# Shaping a minibinder for a MoaF-like protein

A lone arginine stands out at this site, the only positively charged side chain in a patch of strands and loops that mixes hydrophobic, polar and acidic residues. The target is a MoaF-like domain-containing protein from an unclassified Actinoplanes, and the binder is a helical miniprotein of 66 residues.

Target sequence: MTDIAEATEIPAGYSFDIDFQLFQSRITFTSPTQLIFAILTGSQAGLSQTVDYQSIPLRPGLFAVSWQEPNHTTVVHLEDFAEGRVHANLTQPDGTFLRLSGTILS

Starting binder: MFRDEEEIFEYLVERISAALGRELTDRERDAVRDKVREYGLDPDDPEAVERAAREQVAIFLRFVAN

Computed backbone of the complex, before any changes:
């Protein structure tokens, strides 16, 4: 796969960084069912989690990626490789809803 | 309750600053201002402003806190 912005599936082993403005993170799709989400900056730098995810291709270069953290936080990412953006919704176990948007770093 | 977007922004900044126990940096303030615009917060809807404040505090505590 030479261009993720036109991909119809996320390539095995694909990794990218996201600048959420307040912090940066990395996602690595280690298998068709697992990814690692890692925080790269700030007081949480070095924190990572391996999670089971689902990806739904919405159109070339745009994927709905979802998972649940071990603490039951539910995460949905819209990973828009065509536009270079990620929109993330997190619902924490106590019902707190977090909405984040970031740019994909190359 | 709020006069305009700027008063909402300062309220959010004050709530986050109190939760962190420090002043926000210019970069952090810029992020809050962007969120006020993105949320489309209505000065006449203080409940929506309060929900946004709680969300922003939670984001900072989770991803930014020292």
């Amino acid at each position: 796969m030479t261009d993720i912005a036109e991909a119809t599936e996320i390539p095995a082993g694909y990794s990218f960084d996201i600048d959420f403005q307040l912090f940066q993170s990395r996602i690595t799709f280690t298998s068709p069912t697992q990814l690692i989400f890692a925080i790269l900056t700030g007081s949480q730098a070095g924190l990572s989690q391996t999670v089971d995810y689902q990806s739904i291709p919405l159109r070339p270069g745009l994927f709905a990626v979802s998972w649940q953290e071990p603490n039951h936080t539910t995460v949905v990412h819209l990973e828009d490789f065509a536009e270079g953006r990620v929109h993330a919704n997190l619902t924490q176990p106590d019902g707190t809803f977090l909405r984040l948007s970031g740019t994909i770093l190359s | 309750m709020f006069r305009d977007e700027e008063e909402i922004f300062e309220y959010l900044v004050e709530r986050i600053s109190a939760a962190l126990g420090r002043e926000l940096t210019d970069r952090e303030r810029d992020a809050v201002r962007d969120k006020v615009r993105e949320y489309g917060l209505d000065p006449d809807d203080p409940e929506a402003v309060e929900r946004a404040a709680r969300e922003q505090v939670a984001i900072f505590l989770r991803f930014v806190a020292n």

All structures and outcomes here are a model's predictions, plausible but untested by experiment. Each design is made from, and compared with, the best one so far, called the incumbent. Substitutions are always in the binder.

## 1. What does D44A do?

The binder's D44 lies in a loop and has no steady contact with the target. Replacing it is predicted to be neutral, and the starting design remains the incumbent. Alanine makes no lasting contact either, so the position probably contributes little.

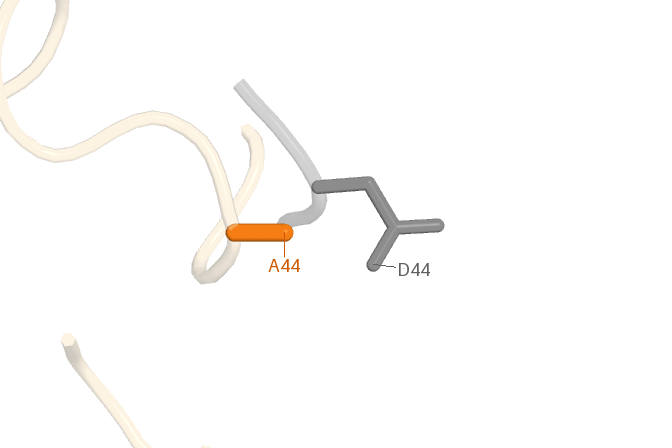
D44A, with no target residue near enough to draw; close-ups show the old side chain in gray, the new one in orange and target residues in blue. Only one of the repeated predictions is pictured each time, with dashes for its possible hydrogen bonds; the text follows the consensus of the predictions, so the two can differ.

## 2. How does E55L fare?

E55, in the binder's helix 3, packs against the target's F97, L98 and R99, forming a salt bridge with R99 and a hydrogen bond to its backbone. Leucine here is predicted to be severely damaging. No reliable binding pose emerges. Leucine cannot make the polar contacts, and its branched bulk may fit poorly against the strand.

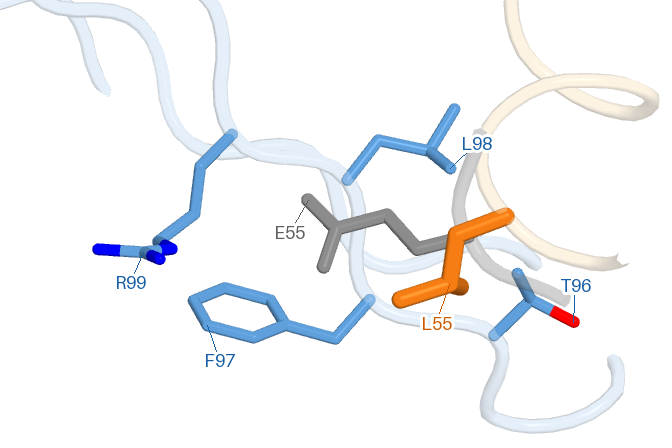
E55L with target T96, F97, L98 and R99.

## 3. What about E55R?

This substitution reverses the charge of the same glutamate, the partner of target R99. Predicted affinity decreases, though less than with leucine. The arginine only grazes target F97 and L98, while binder N66 gains a backbone hydrogen bond to target S43. A positive charge probably sits badly near R99, although a flexible side chain may be able to swing aside.

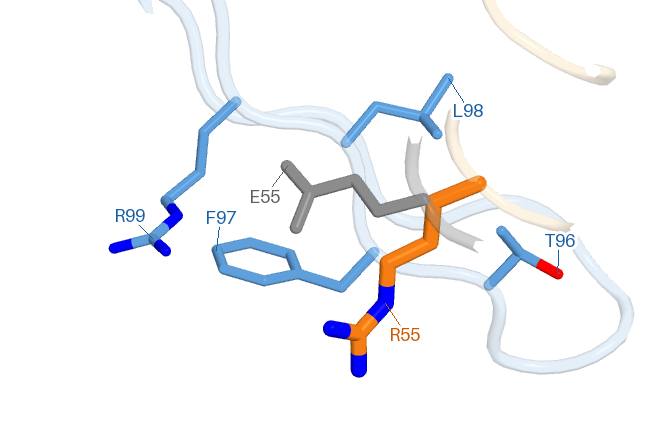
E55R with target T96, F97, L98 and R99.

## 4. What follows from F63M?

F63, near the end of helix 3, nestles among the target's F23, I39, L90 and L100. The methionine design falls far behind in the prediction, with no dependable pose. Methionine is also hydrophobic, but its flexible chain may not fill this pocket as a flat, rigid ring does.

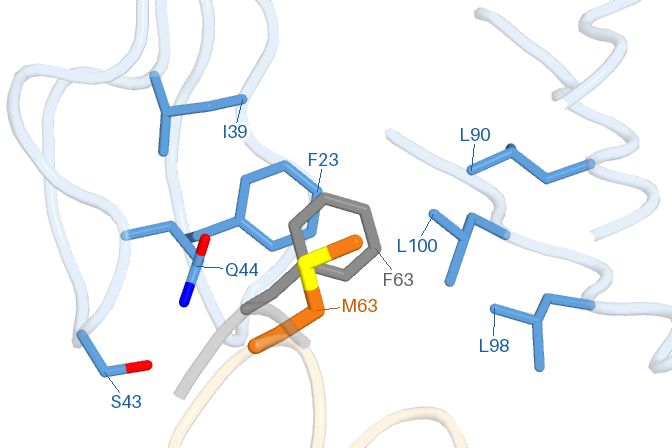
F63M with target residues including F23, I39, L90 and L100.

## 5. How do E55A and N66E fare together?

E55 holds its contacts with target F97, L98 and R99, while the binder's terminal N66 only brushes target S43. The pair is predicted to be beneficial, and this design becomes the incumbent.

A55 packs against target L98, and E66 still just brushes S43. Binder R54 gains a hydrogen bond to target T96 and binder A58 meets L98, while the binder's A31 and D34 lose their contacts with target Q21. A small residue at 55 may let helix 3 settle closer to the strand, though neither substitution can be credited alone.

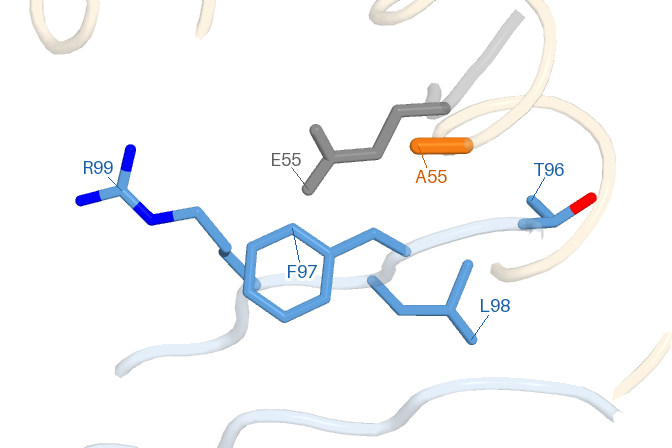
E55A with target T96, F97, L98 and R99.

## 6. What does F63I do?

In the new incumbent, F63 rests against target F23, F37, I39 and L100. Isoleucine is predicted to be strongly deleterious, and the design cannot be placed with confidence. Shorter and branched near the backbone, it probably fails to reach as far into the pocket.

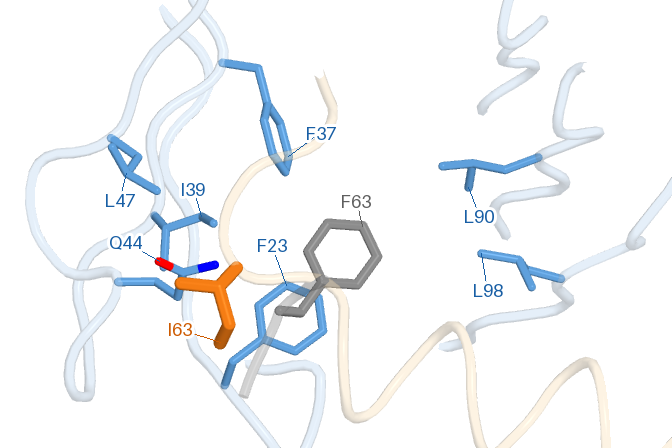
F63I laid onto the earlier design's pose, with target residues including F23, F37, I39 and L90.

## 7. What happens with R54V and R62E?

Both arginines sit in helix 3. R54 hydrogen-bonds to target T96, while R62 forms a salt bridge with target E69 and a backbone hydrogen bond to target Q44. Predicted affinity decreases sharply, and no convincing pose remains. Valine cannot make the side-chain hydrogen bond, and glutamate would put a negative charge near E69. Either change, or both, could be responsible.

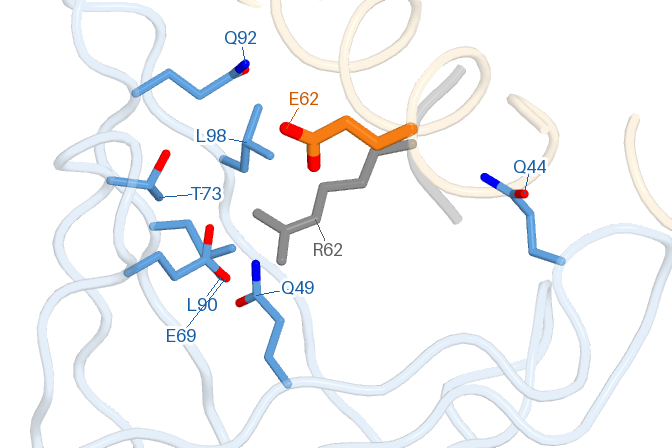
R62E laid onto the earlier design's pose, with target residues including Q44, Q49, E69 and Q92.

## 8. How does F63L fare?

Leucine replaces the ring that contacts target F23, F37, I39 and L100. This design is expected to be a much weaker binder, and its pose is uncertain. Together with methionine and isoleucine, it suggests that hydrophobicity alone is not enough for this pocket.

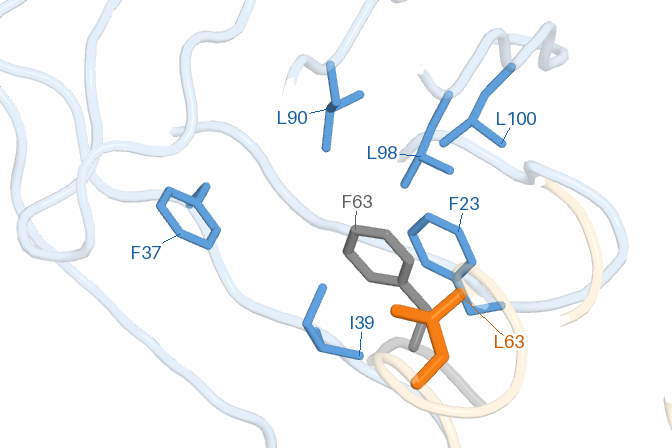
F63L with target F23, F37, I39, L90, L98 and L100.

## 9. What follows from A65G?

A65, in the binder's short tail, lightly touches target S43 and Q44. The glycine design comes out ahead in the prediction and takes over as incumbent.

G65 touches those residues just as lightly, but its neighbors gain contacts. V64 and E66 form backbone hydrogen bonds to target S43, and F63 packs against target L90 again. Glycine allows backbone angles that alanine disfavors, which may help the tail fit against the target's loop.

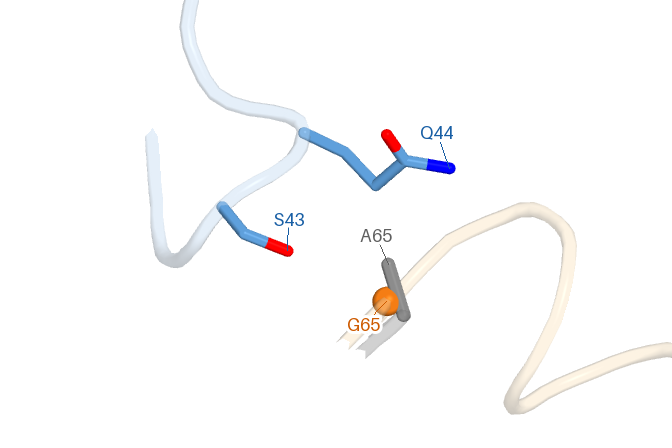
A65G with target S43 and Q44.

## 10. What do A55D and R62Q do together?

A55 skims target T96, F97 and L98, and R62 engages target E69 and Q44. The combination is predicted to be highly damaging.

The pose shifts. D55 forms a salt bridge with target R99, while Q62 gives up E69 for target S43, Q92 and L98. Helix 2 gains contacts with target D19 and Q21 but loses the one between its E28 and target L22. Binder R54 loses a salt bridge with target D94, and binder A58 leaves L98. The new contacts apparently do not compensate for the lost ones, and the blame cannot be divided between the substitutions.

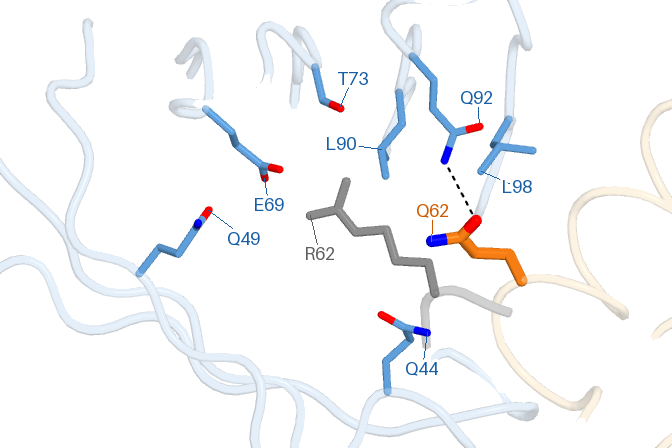
R62Q with target residues including Q44, E69, Q92 and L98.

## 11. What about M1G?

The binder's first residue has no regular contact with the target. Glycine is predicted to be tolerated, with about the same result as the incumbent, which stays. It too remains out of contact, the likely reason so little changes.

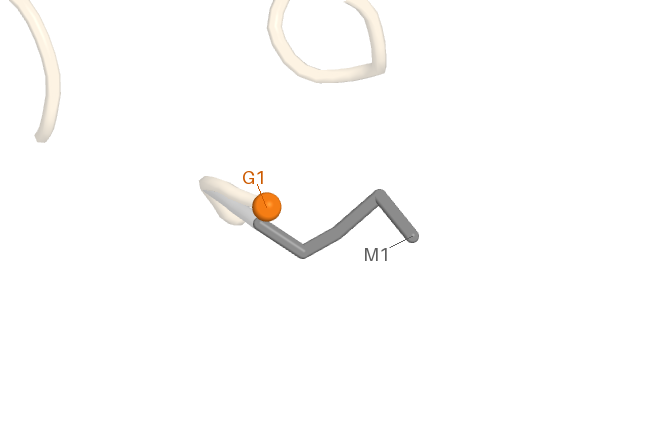
M1G, with no target residue close enough to draw.

## 12. How do A55Q and F63E fare together?

A55 lies lightly against target T96, F97 and L98, and F63 fills the pocket of target F23, F37, I39, L90 and L100. This design trails far behind in the prediction and has no trustworthy pose. Burying a charge among hydrophobic side chains is costly, so F63E is a likely cause, but glutamine may also crowd position 55.

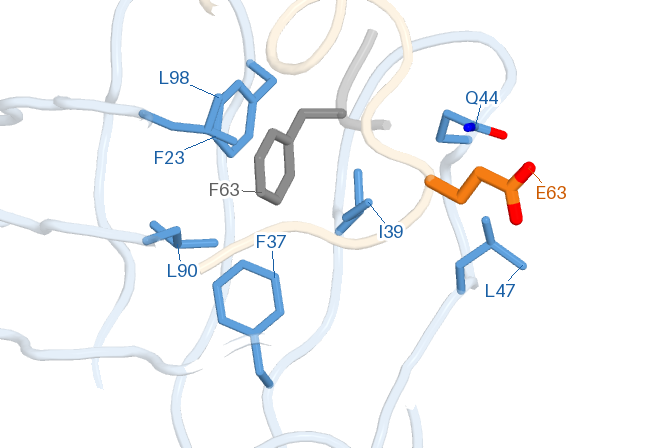
F63E laid onto the earlier design's pose, with target residues including F23, F37, I39 and L90.

## 13. What happens with A55V and E66Y?

A55 sits just within reach of target T96, F97 and L98, while E66 bonds to target S43 through its backbone. The design is expected to be a weaker binder.

Y66 keeps that backbone bond, and V55 packs against L98. However, the binder's K35 and Y39 lose hold of target R99, and its R54 no longer pairs with target D94. Valine may push the helices off the strand, although tyrosine could also contribute.

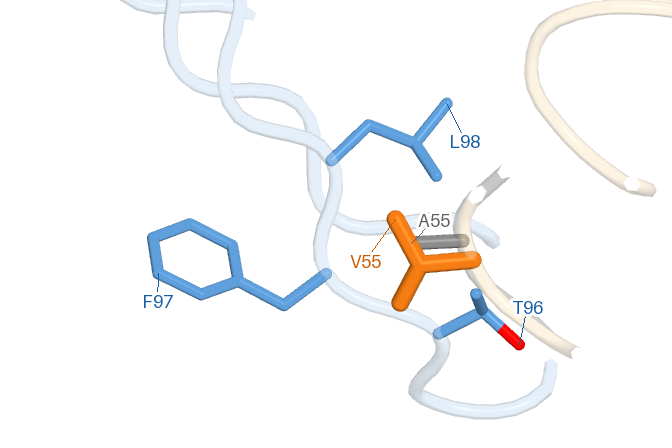
A55V with target T96, F97 and L98.

## 14. What follows from Y39M and F63W?

The binder's Y39, in helix 2, leans on target R99, and F63 occupies the pocket around target F23 and L100. Predicted affinity decreases steeply, leaving no credible pose. Tryptophan is aromatic but may be too large for the pocket. The loss of tyrosine beside R99 could matter as well.

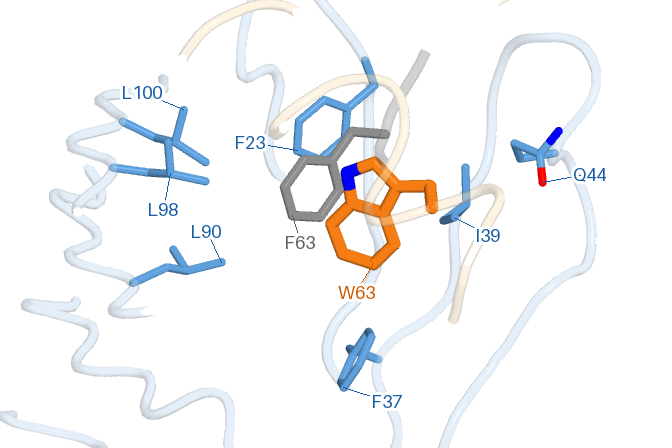
F63W with target residues including F23, F37, I39, L90 and L100.

## 15. What does A55L do?

Here the alanine skimming target T96, F97 and L98 is the only residue changed. The substitution is predicted to be strongly deleterious. Leucine touches the strand no more firmly, and the contacts lost in design 13 vanish again: binder K35 and Y39 with target R99, and binder R54 with target D94. Extra bulk at 55 seems to keep its neighbors from their partners.

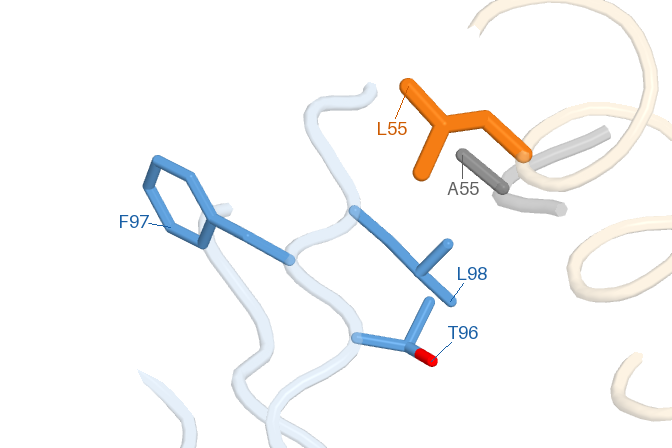
A55L with target T96, F97 and L98.

## 16. How do R27N and Y39E fare together?

In helix 2, R27 hydrogen-bonds to the backbone of target Q21, and Y39 rests on target R99. The pair is predicted to be advantageous and becomes the incumbent.

N27 preserves the hydrogen bond, E39 forms a salt bridge with R99, and binder A31 regains its contact with Q21. R99 thus has an acidic partner without any crowding at position 55. That is a plausible source of the gain, though neither substitution is tried alone.

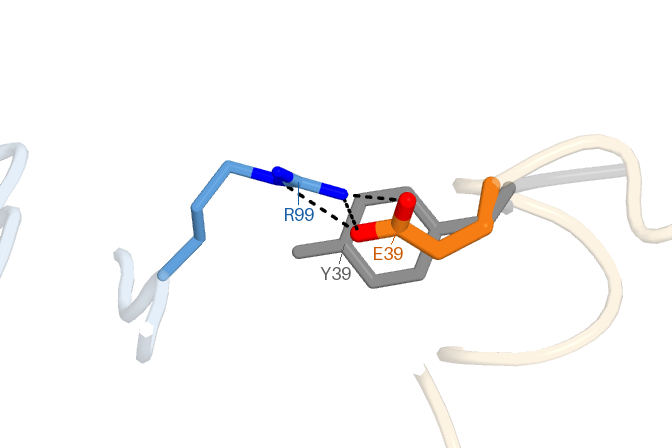
Y39E with target R99.

## What the predictions favor

Design 16 is the best overall, carrying R27N, Y39E, E55A, A65G and N66E. It comes out far ahead of the start in the prediction, with a confidently modelled interface.

Final binder: MFRDEEEIFEYLVERISAALGRELTDNERDAVRDKVREEGLDPDDPEAVERAARAQVAIFLRFVGE

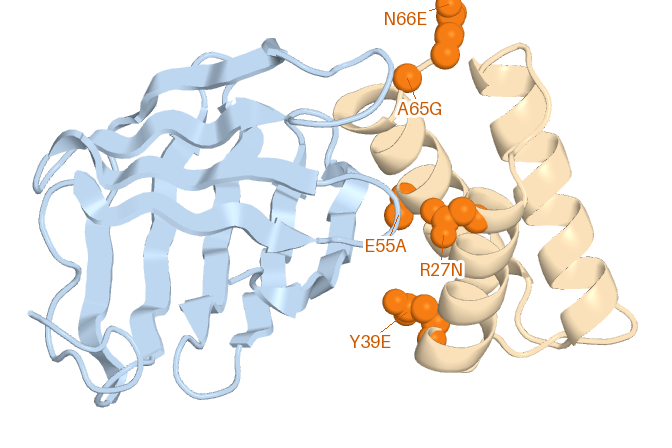
The final complex, with the target in pale blue, the binder in pale orange and side chains that differ from the start as orange spheres.

The predictions favor phenylalanine at binder position 63, in the pocket of target F23, F37, I39, L90 and L100. Every design that replaces it loses a reliable pose. Around it, binder A58 and I59 cover target L98, while binder F60 and V64 rest on target L22, though these positions are never varied.

At the rim, the favored designs pair opposite charges: binder E39 with target R99, binder R54 with target D94, and binder R62 with target E69. The evidence for each comes from paired substitutions. Backbone hydrogen bonds complete the interface, with binder N27 and K35 reaching the main chain of target Q21 and R99, and the binder's own main chain meeting target S43 and Q44.

The predictions also favor a small alanine at binder position 55 and a flexible glycine at 65, while positions 1 and 44 appear indifferent to the changes tried. They argue against removing the ring at 63, placing bulky hydrophobic or positive side chains at 55, and giving up the arginine that faces target E69.